# Fitting a helical minibinder to a cupin domain

A phenylalanine projects from a strand of the target, offering its ring to two helices of the binder. Around it lies a largely nonpolar surface with charged residues at the edges. The target is a cupin type-2 domain-containing protein from Bacteroidota, and the binder is a three-helix design of 69 residues.

Target sequence: MNFKDIHTNEKDLETKILFTPNDGKAIAIRLANQAILKEHITTVPAFLICISGETLYEDEQGKSILLKNGDFTSIEPNVKHWLKAISESHLLLLK

Starting binder: SEEEAIKAFKEFLSREELKIFKEGVELAIKRLEKVIKEEGKGSPMEERALSILKIMLKILEKIEEMLEQ

Co-folded model of the target and the binder:
């Protein structure tokens, strides 16, 4: 199951798989102002990069990071996490 | 595939948004390069940053191809 098939958060969340390299997936994400990507768990390590805008990353281990242009964070496997766009944001998810 | 990636970008981003996206990708690449330079050689963060940098460079290459059209 992926973002393309299910939008379970606020409207104006758009995702697109850009390509699937042998090492994983590169996924583009657009979040409208105040959009929420609801709680999710990844089973593999992932890397989240904010390309434009401002998006808050938080997880159940207490990590809370405001990602701005060019900022990035790792996403630990098996840890619930969620995103909230403080402004319209474009992100890359590499996993 | 390359064809799928180009189609995905065209469906997701307008040409003006693609230019903005390119600038953000370039900034992230520069910051990844700084992480690699500042981390201890062979550290887990350096290794992960190098792997991610390779992917980001490929993404940038595709964006540049699309902007030439």
């Amino acid at each position: 199951m992926n973002f393309k098939d299910i939008h379970t958060n606020e409207k104006d969340l758009e995702t697109k798989i850009l390509f699937t390299p042998n090492d994983g997936k590169a996924i583009a994400i657009r979040l409208a102002n105040q959009a929420i990507l609801k709680e999710h768990i990844t089973t593999v390590p992932a890397f989240l990069i904010c390309i434009s805008g401002e998006t808050l990353y938080e997880d159940e281990q207490g990590k809370s990071i405001l990602l701005k242009n060019g900022d990035f964070t790792s996403i630990e496997p098996n840890v619930k996490h969620w995103l909230k766009a403080i402004s319209e944001s474009h992100l890359l998810l590499l996993k | 595939s390359e064809e799928e990636a180009i189609k995905a970008f065209k469906e997701f981003l307008s040409r003006e948004e693609l230019k903005i996206f390119k600038e953000g990708v370039e900034l992230a690449i520069k910051r990844l390069e700084k992480v690699i330079k500042e981390e201890g050689k062979g550290s887990p963060m350096e290794e992960r940053a190098l792997s991610i940098l390779k992917i980001m460079l490929k993404i940038l290459e595709k964006i540049e191809e699309m902007l030439e059209q």

All structures and outcomes here come from computation, not laboratory measurement. Each variant mutates the binder and is compared with the baseline, the best design up to that point.

## Phe9 to Met, Arg48 to Ile

Phe9 in helix 1 rests on target Leu18, while Arg48 in helix 3 hydrogen-bonds to the backbone of target Ala46. The variant is predicted to be affinity-lowering, so the baseline stays. Its placement on the target is uncertain. Isoleucine's side chain cannot donate a hydrogen bond, a plausible cost, but either mutation could be responsible.

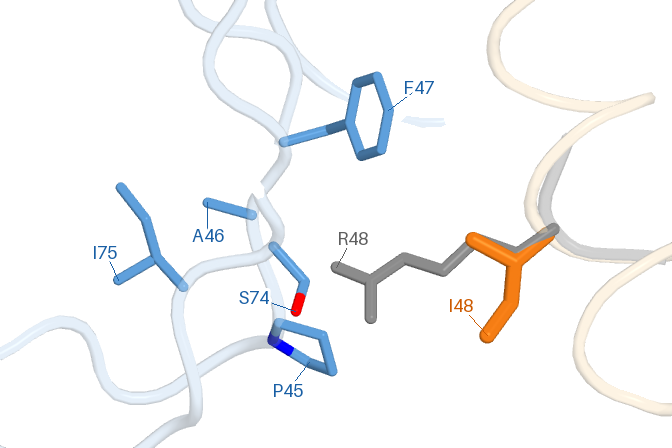
Arg48 (gray) to Ile (orange), overlaid on the baseline pose, with target Pro45, Ala46, Phe47, Ser74 and Ile75 in blue. Here and below, any dashes link polar atoms that lie close in one sampled model; the text counts only contacts that most of the models share.

## Ala28 to Leu, Ile52 to Leu

Binder Ala28 in helix 2 grazes target Ile49, Gly70 and Phe72, and Ile52 in helix 3 lies against target Phe47. For predicted binding, the pair is strongly detrimental and is dropped. No reliable bound arrangement emerges. Leucine may overfill the space at position 28, though its effect is not isolated.

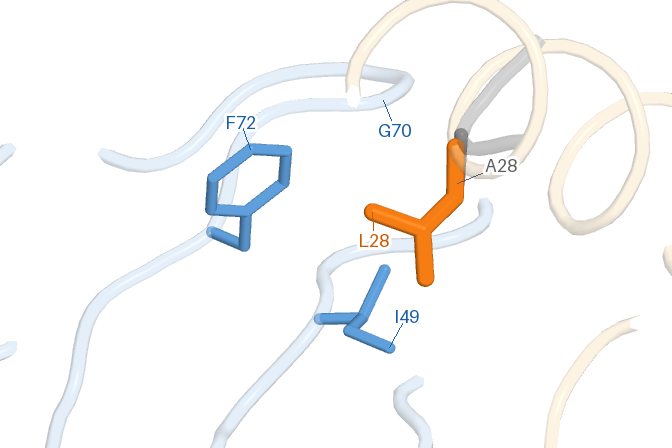
Ala28 to Leu, overlaid on the baseline pose, with target Ile49, Gly70 and Phe72.

## Phe21 to Met, Ile59 to Pro

Phe21 in helix 2 covers target Ile51, His90 and Leu92, and Ile59 in helix 3 meets target Phe19 and Leu92. Binding is expected to deteriorate, and the baseline stands. The complex is poorly defined. Losing the ring may thin the packing, and proline, which lacks a backbone NH, may distort helix 3.

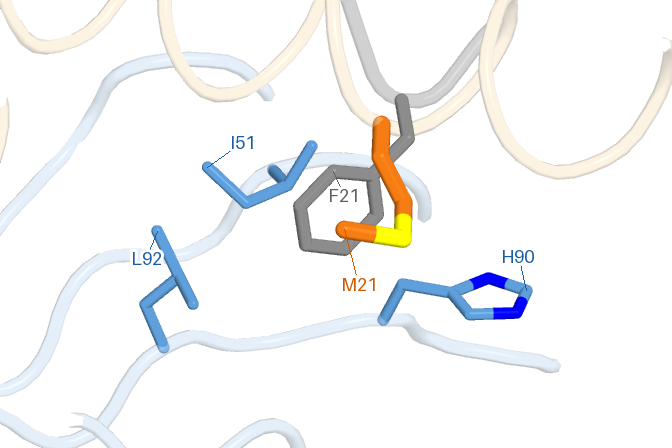
Phe21 to Met, overlaid on the baseline pose, with target Ile51, His90 and Leu92.

## Leu32 to Val

Leu32 in helix 2 touches the rings of target Phe47 and Phe72. This variant is computed to be affinity-lowering and is not kept. Its contacts are uncertain, but the loss belongs to one mutation. Valine is shorter and branches nearer the backbone, so it probably reaches less far and suits the helix less well.

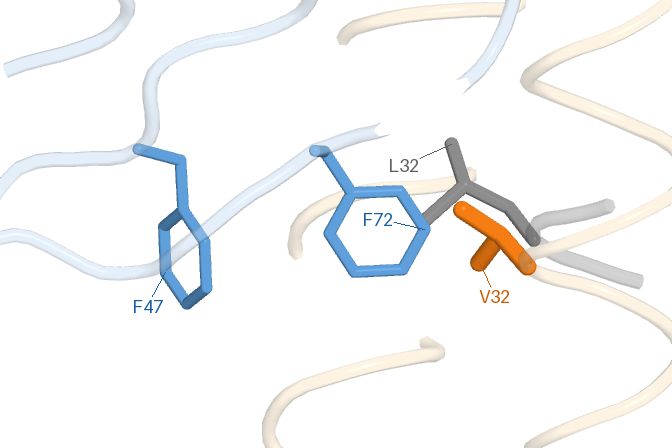
Leu32 to Val beside target Phe47 and Phe72.

## Phe21 to Ile, Gly24 to Phe

Phe21 sits on target Ile51, His90 and Leu92, and Gly24, a turn along helix 2, skims the same Ile51. For modelled binding, the combination is highly detrimental and is discarded. With no dependable structure, we can only infer that a ring at position 24 crowds the interface or fails to replace the one removed.

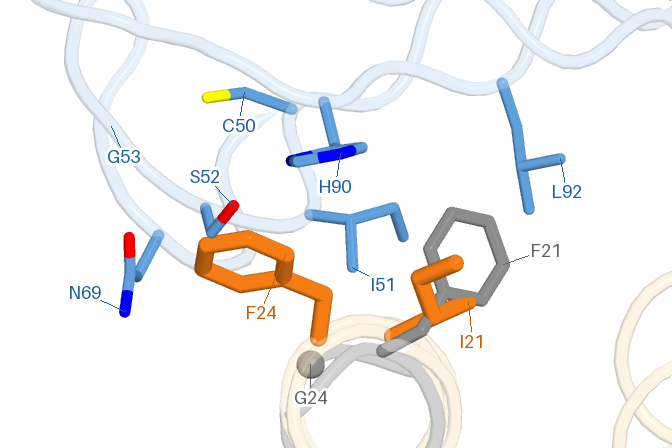
Phe21 to Ile and Gly24 to Phe, overlaid on the baseline pose, near target Ile51, Asn69, His90 and Leu92.

## Phe12 to Tyr, Arg31 to Lys

Phe12 in helix 1 spans target Glu14 through Lys16 and Ala28 through Arg30, and its backbone hydrogen-bonds to that arginine. Arg31 in helix 2 bonds to the target's Asn69 backbone, touches Gly70 and forms a salt bridge with Asp71. Predicted binding persists essentially unchanged, so the baseline stays.

Tyr12 packs more narrowly, on target Lys16 and Ala28, and bonds to the backbone of target Arg30. Lys31 keeps arginine's partners and adds target Phe72, while Phe21 loses target Leu92. Conserving the ring and the charge seems sufficient here.

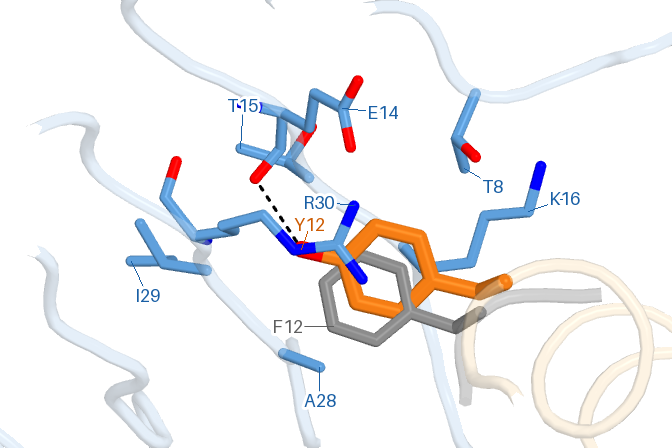
Phe12 to Tyr among target residues including Lys16, Ala28 and Arg30.

## Phe21 to Leu, Arg48 to Ile

Phe21 contacts target Ile51, His90 and Leu92, and Arg48 bonds to the target backbone at Ala46. The variant is modelled as affinity-lowering and is set aside. It cannot be placed with confidence. Both a smaller packing surface and a missing hydrogen-bond donor could contribute.

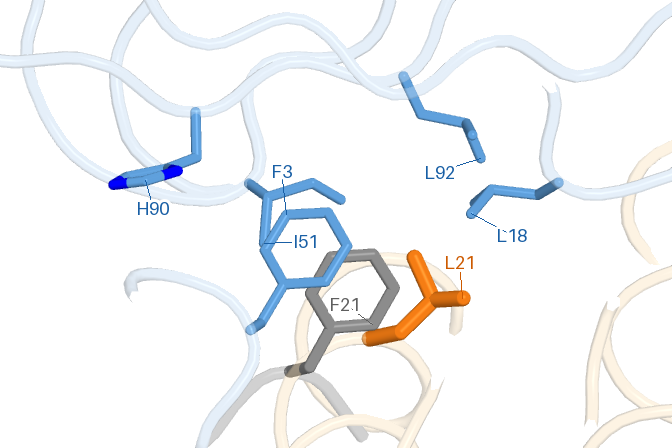
Phe21 to Leu with target Phe3, Leu18, Ile51, His90 and Leu92.

## Phe9 to Leu, Lys58 to Arg

Phe9 leans on target Leu18, and Lys58 in helix 3 just brushes target Phe19. For predicted binding, the pair is beneficial, and both mutations enter the baseline.

Leu9 still meets target Leu18, while Arg58 has no consistent partner. Elsewhere, binder Val25 gains target Ile51 and binder Ile55 gains target Phe19. The helices may settle more snugly, but neither mutation can take sole credit.

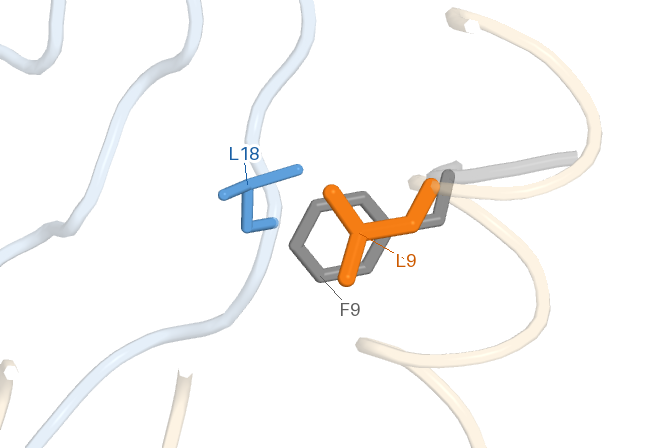
Phe9 to Leu beside target Leu18.

## Leu32 to Val, alongside Leu9 and Arg58

In this baseline, Leu32 still lies against target Phe47 and Phe72. With valine, binding is expected to deteriorate sharply, so leucine stays. The bound arrangement is again uncertain, suggesting that the packing gained elsewhere cannot compensate for a shorter side chain here.

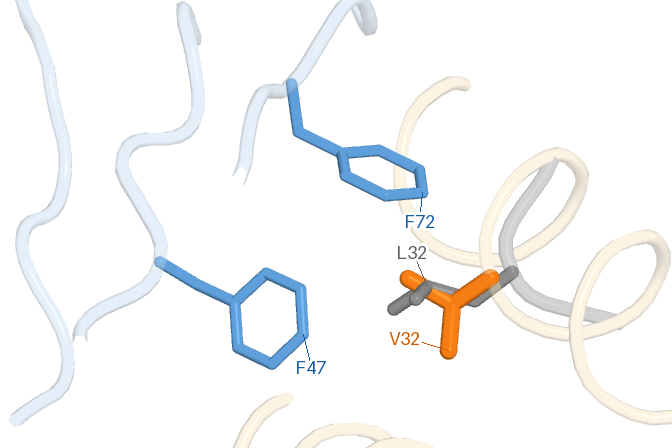
Leu32 to Val with target Phe47 and Phe72.

## Arg31 to Lys, Ser51 to Ala

Arg31 engages the target's Asn69 backbone, Gly70, Asp71 and now Phe72. Ser51 in helix 3 has no persistent target contact. The variant is predicted to be affinity-enhancing and becomes the baseline.

Lys31 keeps the same partners, Ala51 gains none, and Leu32 loses target Phe47, so contacts do not explain the gain. Alanine favors helices more than serine does and may steady the binder, although the mutations are not tested separately.

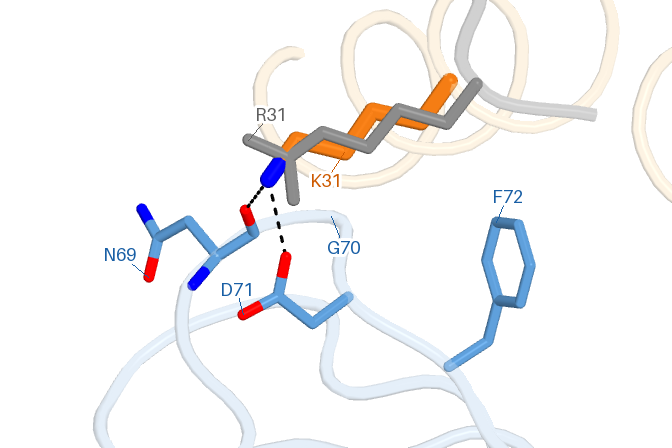
Arg31 to Lys beside target Asn69, Gly70, Asp71 and Phe72.

## Gly24 to Phe, Lys31 to Ser

Gly24 lightly touches target Ile51 and Gly70, while Lys31 runs along target Asn69 through Phe72, pairing with Asp71. For computed binding, these mutations are severely detrimental, and neither is kept. No trustworthy pose results. Serine cannot supply the salt bridge, and phenylalanine may again be too bulky where glycine lets the helix approach closely.

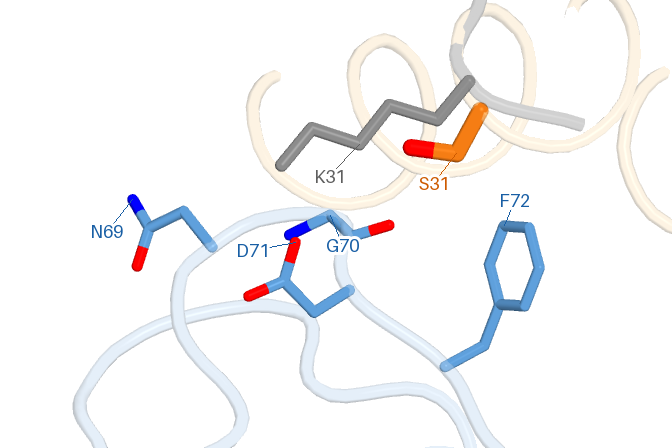
Lys31 to Ser, overlaid on the baseline pose, with target Asn69, Gly70, Asp71 and Phe72.

## Arg48 to Leu

Arg48 donates a hydrogen bond to the backbone of target Ala46. For the leucine variant, predicted binding deteriorates greatly, and arginine stays. The new contacts are unresolved, but this single mutation suggests that the position needs a long polar side chain. That also fits both earlier variants carrying Ile48.

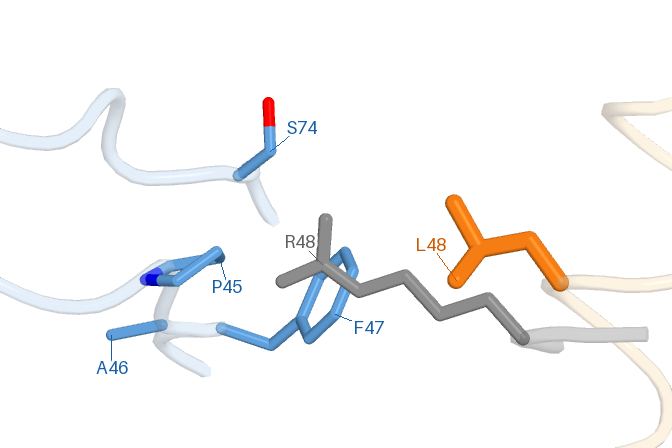
Arg48 to Leu near target Pro45, Ala46, Phe47 and Ser74.

## Leu32 to Val, alongside Lys31 and Ala51

Leu32 now packs only against target Phe72. The valine variant is computed to be strongly affinity-lowering and is dropped. Once more it finds no well-defined placement. Leucine's reach or helix preference apparently matters even without a contact to target Phe47.

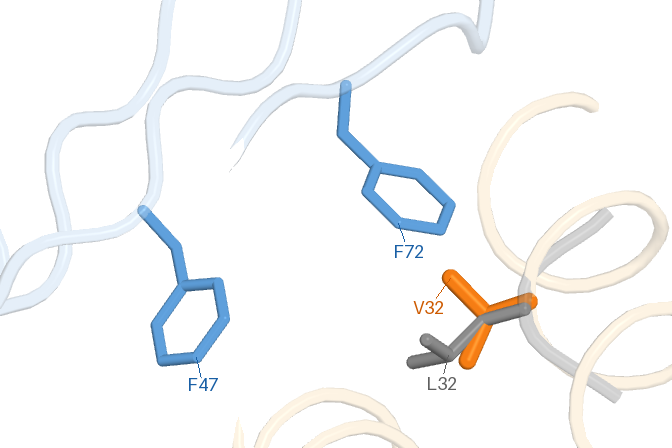
Leu32 to Val next to target Phe47 and Phe72.

## Lys62 to Leu

Lys62, toward the end of helix 3, makes no lasting contact with the target. For predicted binding, leucine is highly beneficial and joins the baseline.

Leu62 has no steady partner in this model either, leaving the gain unexplained by contacts. It might improve packing within the binder, or remove a charge from the margin of a nonpolar surface.

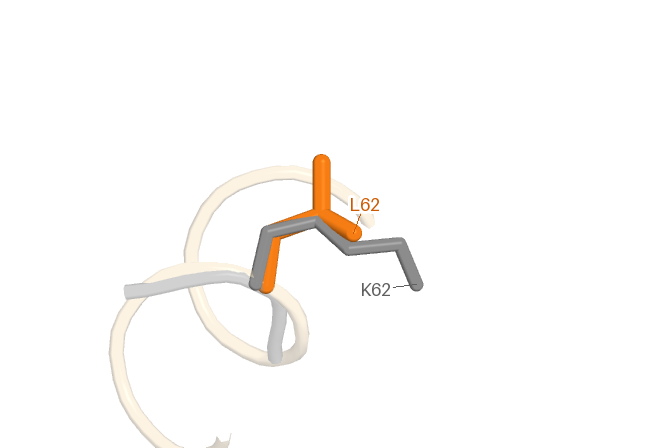
Lys62 to Leu, with no target residue near enough to draw.

## Val25 to Trp, Ile52 to Leu

Val25 in helix 2 meets target Ile51, and Ile52 touches target Phe47 and Leu94. Binding is expected to deteriorate steeply, so the baseline holds. The modelled arrangement is unreliable. Tryptophan may be too large, but Leu52 is also suspect: it appears in two large losses, each time with an enlarged residue in helix 2.

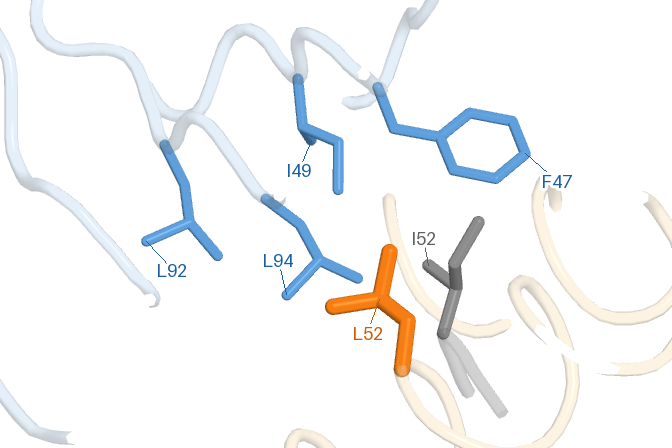
Ile52 to Leu among target Phe47, Ile49, Leu92 and Leu94.

## Val35 to Phe, Ile52 to Ala

Val35 in helix 2 contacts target Phe72, while Ile52 rests on target Phe47 and Leu94. The variant is modelled as affinity-enhancing, and both mutations are carried forward.

Phe35 meets target Phe72, and Ala52 retains only target Phe47. Binder Met45 gains target Phe47 and Ser74, Arg48 adds a hydrogen bond to the backbone of target Ile75, and Lys31 loses target Phe72. Adding bulk on one helix while trimming another may let the start of helix 3 approach more closely. The gain belongs to the pair.

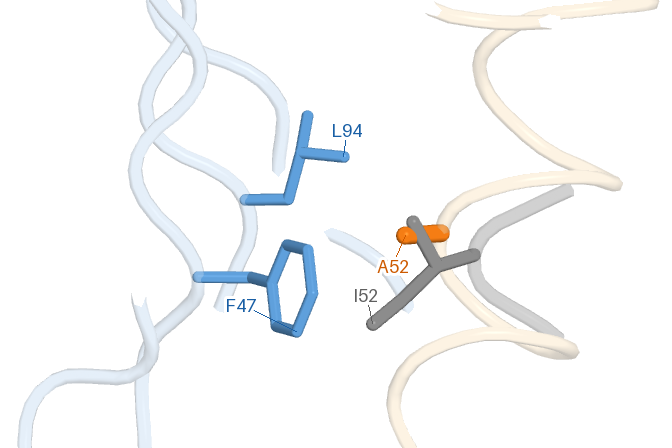
Ile52 to Ala beside target Phe47 and Leu94.

## Phe12 to Val, Leu62 to Ile

Phe12 bridges the target strands bearing Lys16 and Arg30, and Leu62 now touches target Phe19. For computed binding, the pair is very detrimental and is not adopted.

Val12 reaches only target Lys16, and Ile62 has no stable contact. The salt bridge from binder Glu17 to target Arg30 disappears, although binder Ala5 gains target Leu18. Losing the ring's broad coverage is a likely cost, and the change at position 62 may add to it.

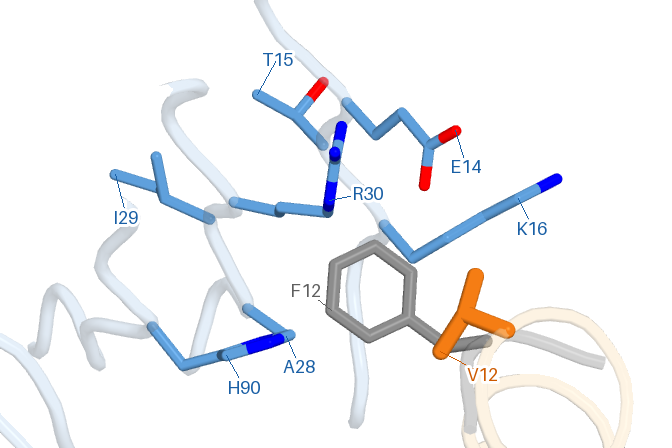
Phe12 to Val with target Glu14 through Lys16, Ala28 through Arg30, and His90.

## Lys31 to Gln, Ala52 to Arg

Lys31 contacts the target's Asn69 backbone, Gly70 and Asp71, and Ala52 sits against target Phe47. Predicted binding deteriorates drastically, and the baseline remains. No convincing complex forms in the model. Glutamine lacks the charge for a salt bridge, while arginine may force bulk and charge onto a nonpolar patch.

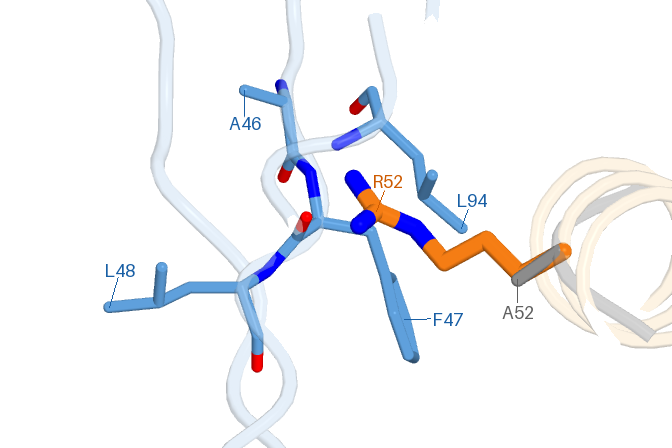
Ala52 to Arg, overlaid on the baseline pose, with target Ala46, Phe47, Leu48 and Leu94.

## Arg48 to Lys, Ala49 to Ser

Arg48 bonds to the target backbone at Ala46 and Ile75 and forms a salt bridge with target Glu76. Its neighbor Ala49 grazes target Phe47. The variant is predicted to be affinity-lowering and is not kept.

Lys48 merely rests on target Pro45, Ser49 still grazes target Phe47, and Met45 loses target Ser74. Positive charge alone seems insufficient, perhaps because arginine's forked end can serve several acceptors at once. A cost from serine cannot be excluded.

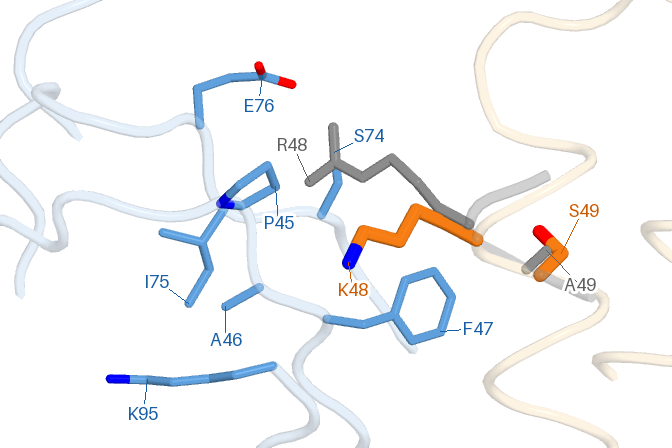
Arg48 to Lys and Ala49 to Ser near target Pro45, Ala46, Phe47, Ser74, Ile75 and Glu76.

## The resulting design

The best design overall is the baseline established by Val35 to Phe with Ile52 to Ala.

Final binder: SEEEAIKALKEFLSREELKIFKEGVELAIKKLEKFIKEEGKGSPMEERALAALKIMLRILELIEEMLEQ

It also carries Phe9 to Leu, Arg31 to Lys, Ser51 to Ala, Lys58 to Arg and Lys62 to Leu. It is predicted to bind far better than the starting design, with a confidently modelled interface.

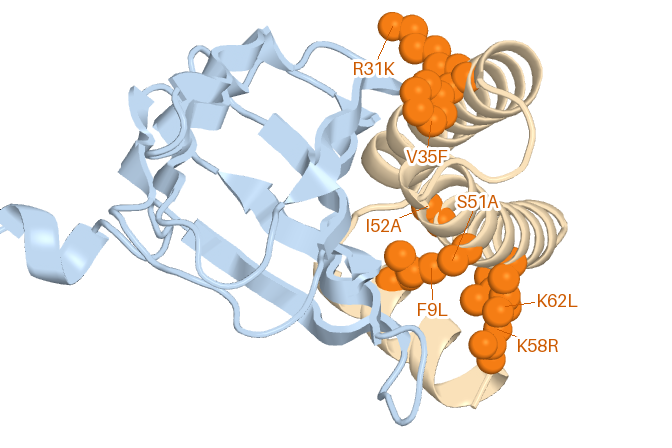
The final complex, with the target pale blue, the binder pale orange and side chains that differ from the start as orange spheres.

## What this target wants from a binder

The predictions favor nonpolar side chains sized to fit the target's strands. Aromatic rings suit binder position 12, across the strands bearing target Lys16 and Arg30, and position 21, over target Ile51, His90 and Leu92. Target Phe47 and Phe72 are covered by Leu32, Met45 and the pairing of large Phe35 with small Ala52. Along helix 3, Ile55, Met56, Ile59 and Leu62 together cover target Phe19, Ile49, Leu92 and Leu94, with leucine clearly preferred to lysine at position 62.

At the edges, the models favor arginine at position 48, for the target backbone and Glu76, and lysine or arginine at position 31, for target Asp71. Binder Glu11 and Glu17 complement target Lys16 and Arg30, though neither glutamate is tested by mutation.

The clearest predicted liabilities are valine at position 32 and leucine at position 48, since each is tested alone. Paired mutations argue more tentatively against bulk at binder positions 24, 25 and 28, removing the rings at 12 and 21, neutralizing 31, placing arginine at 52 and putting proline in helix 3.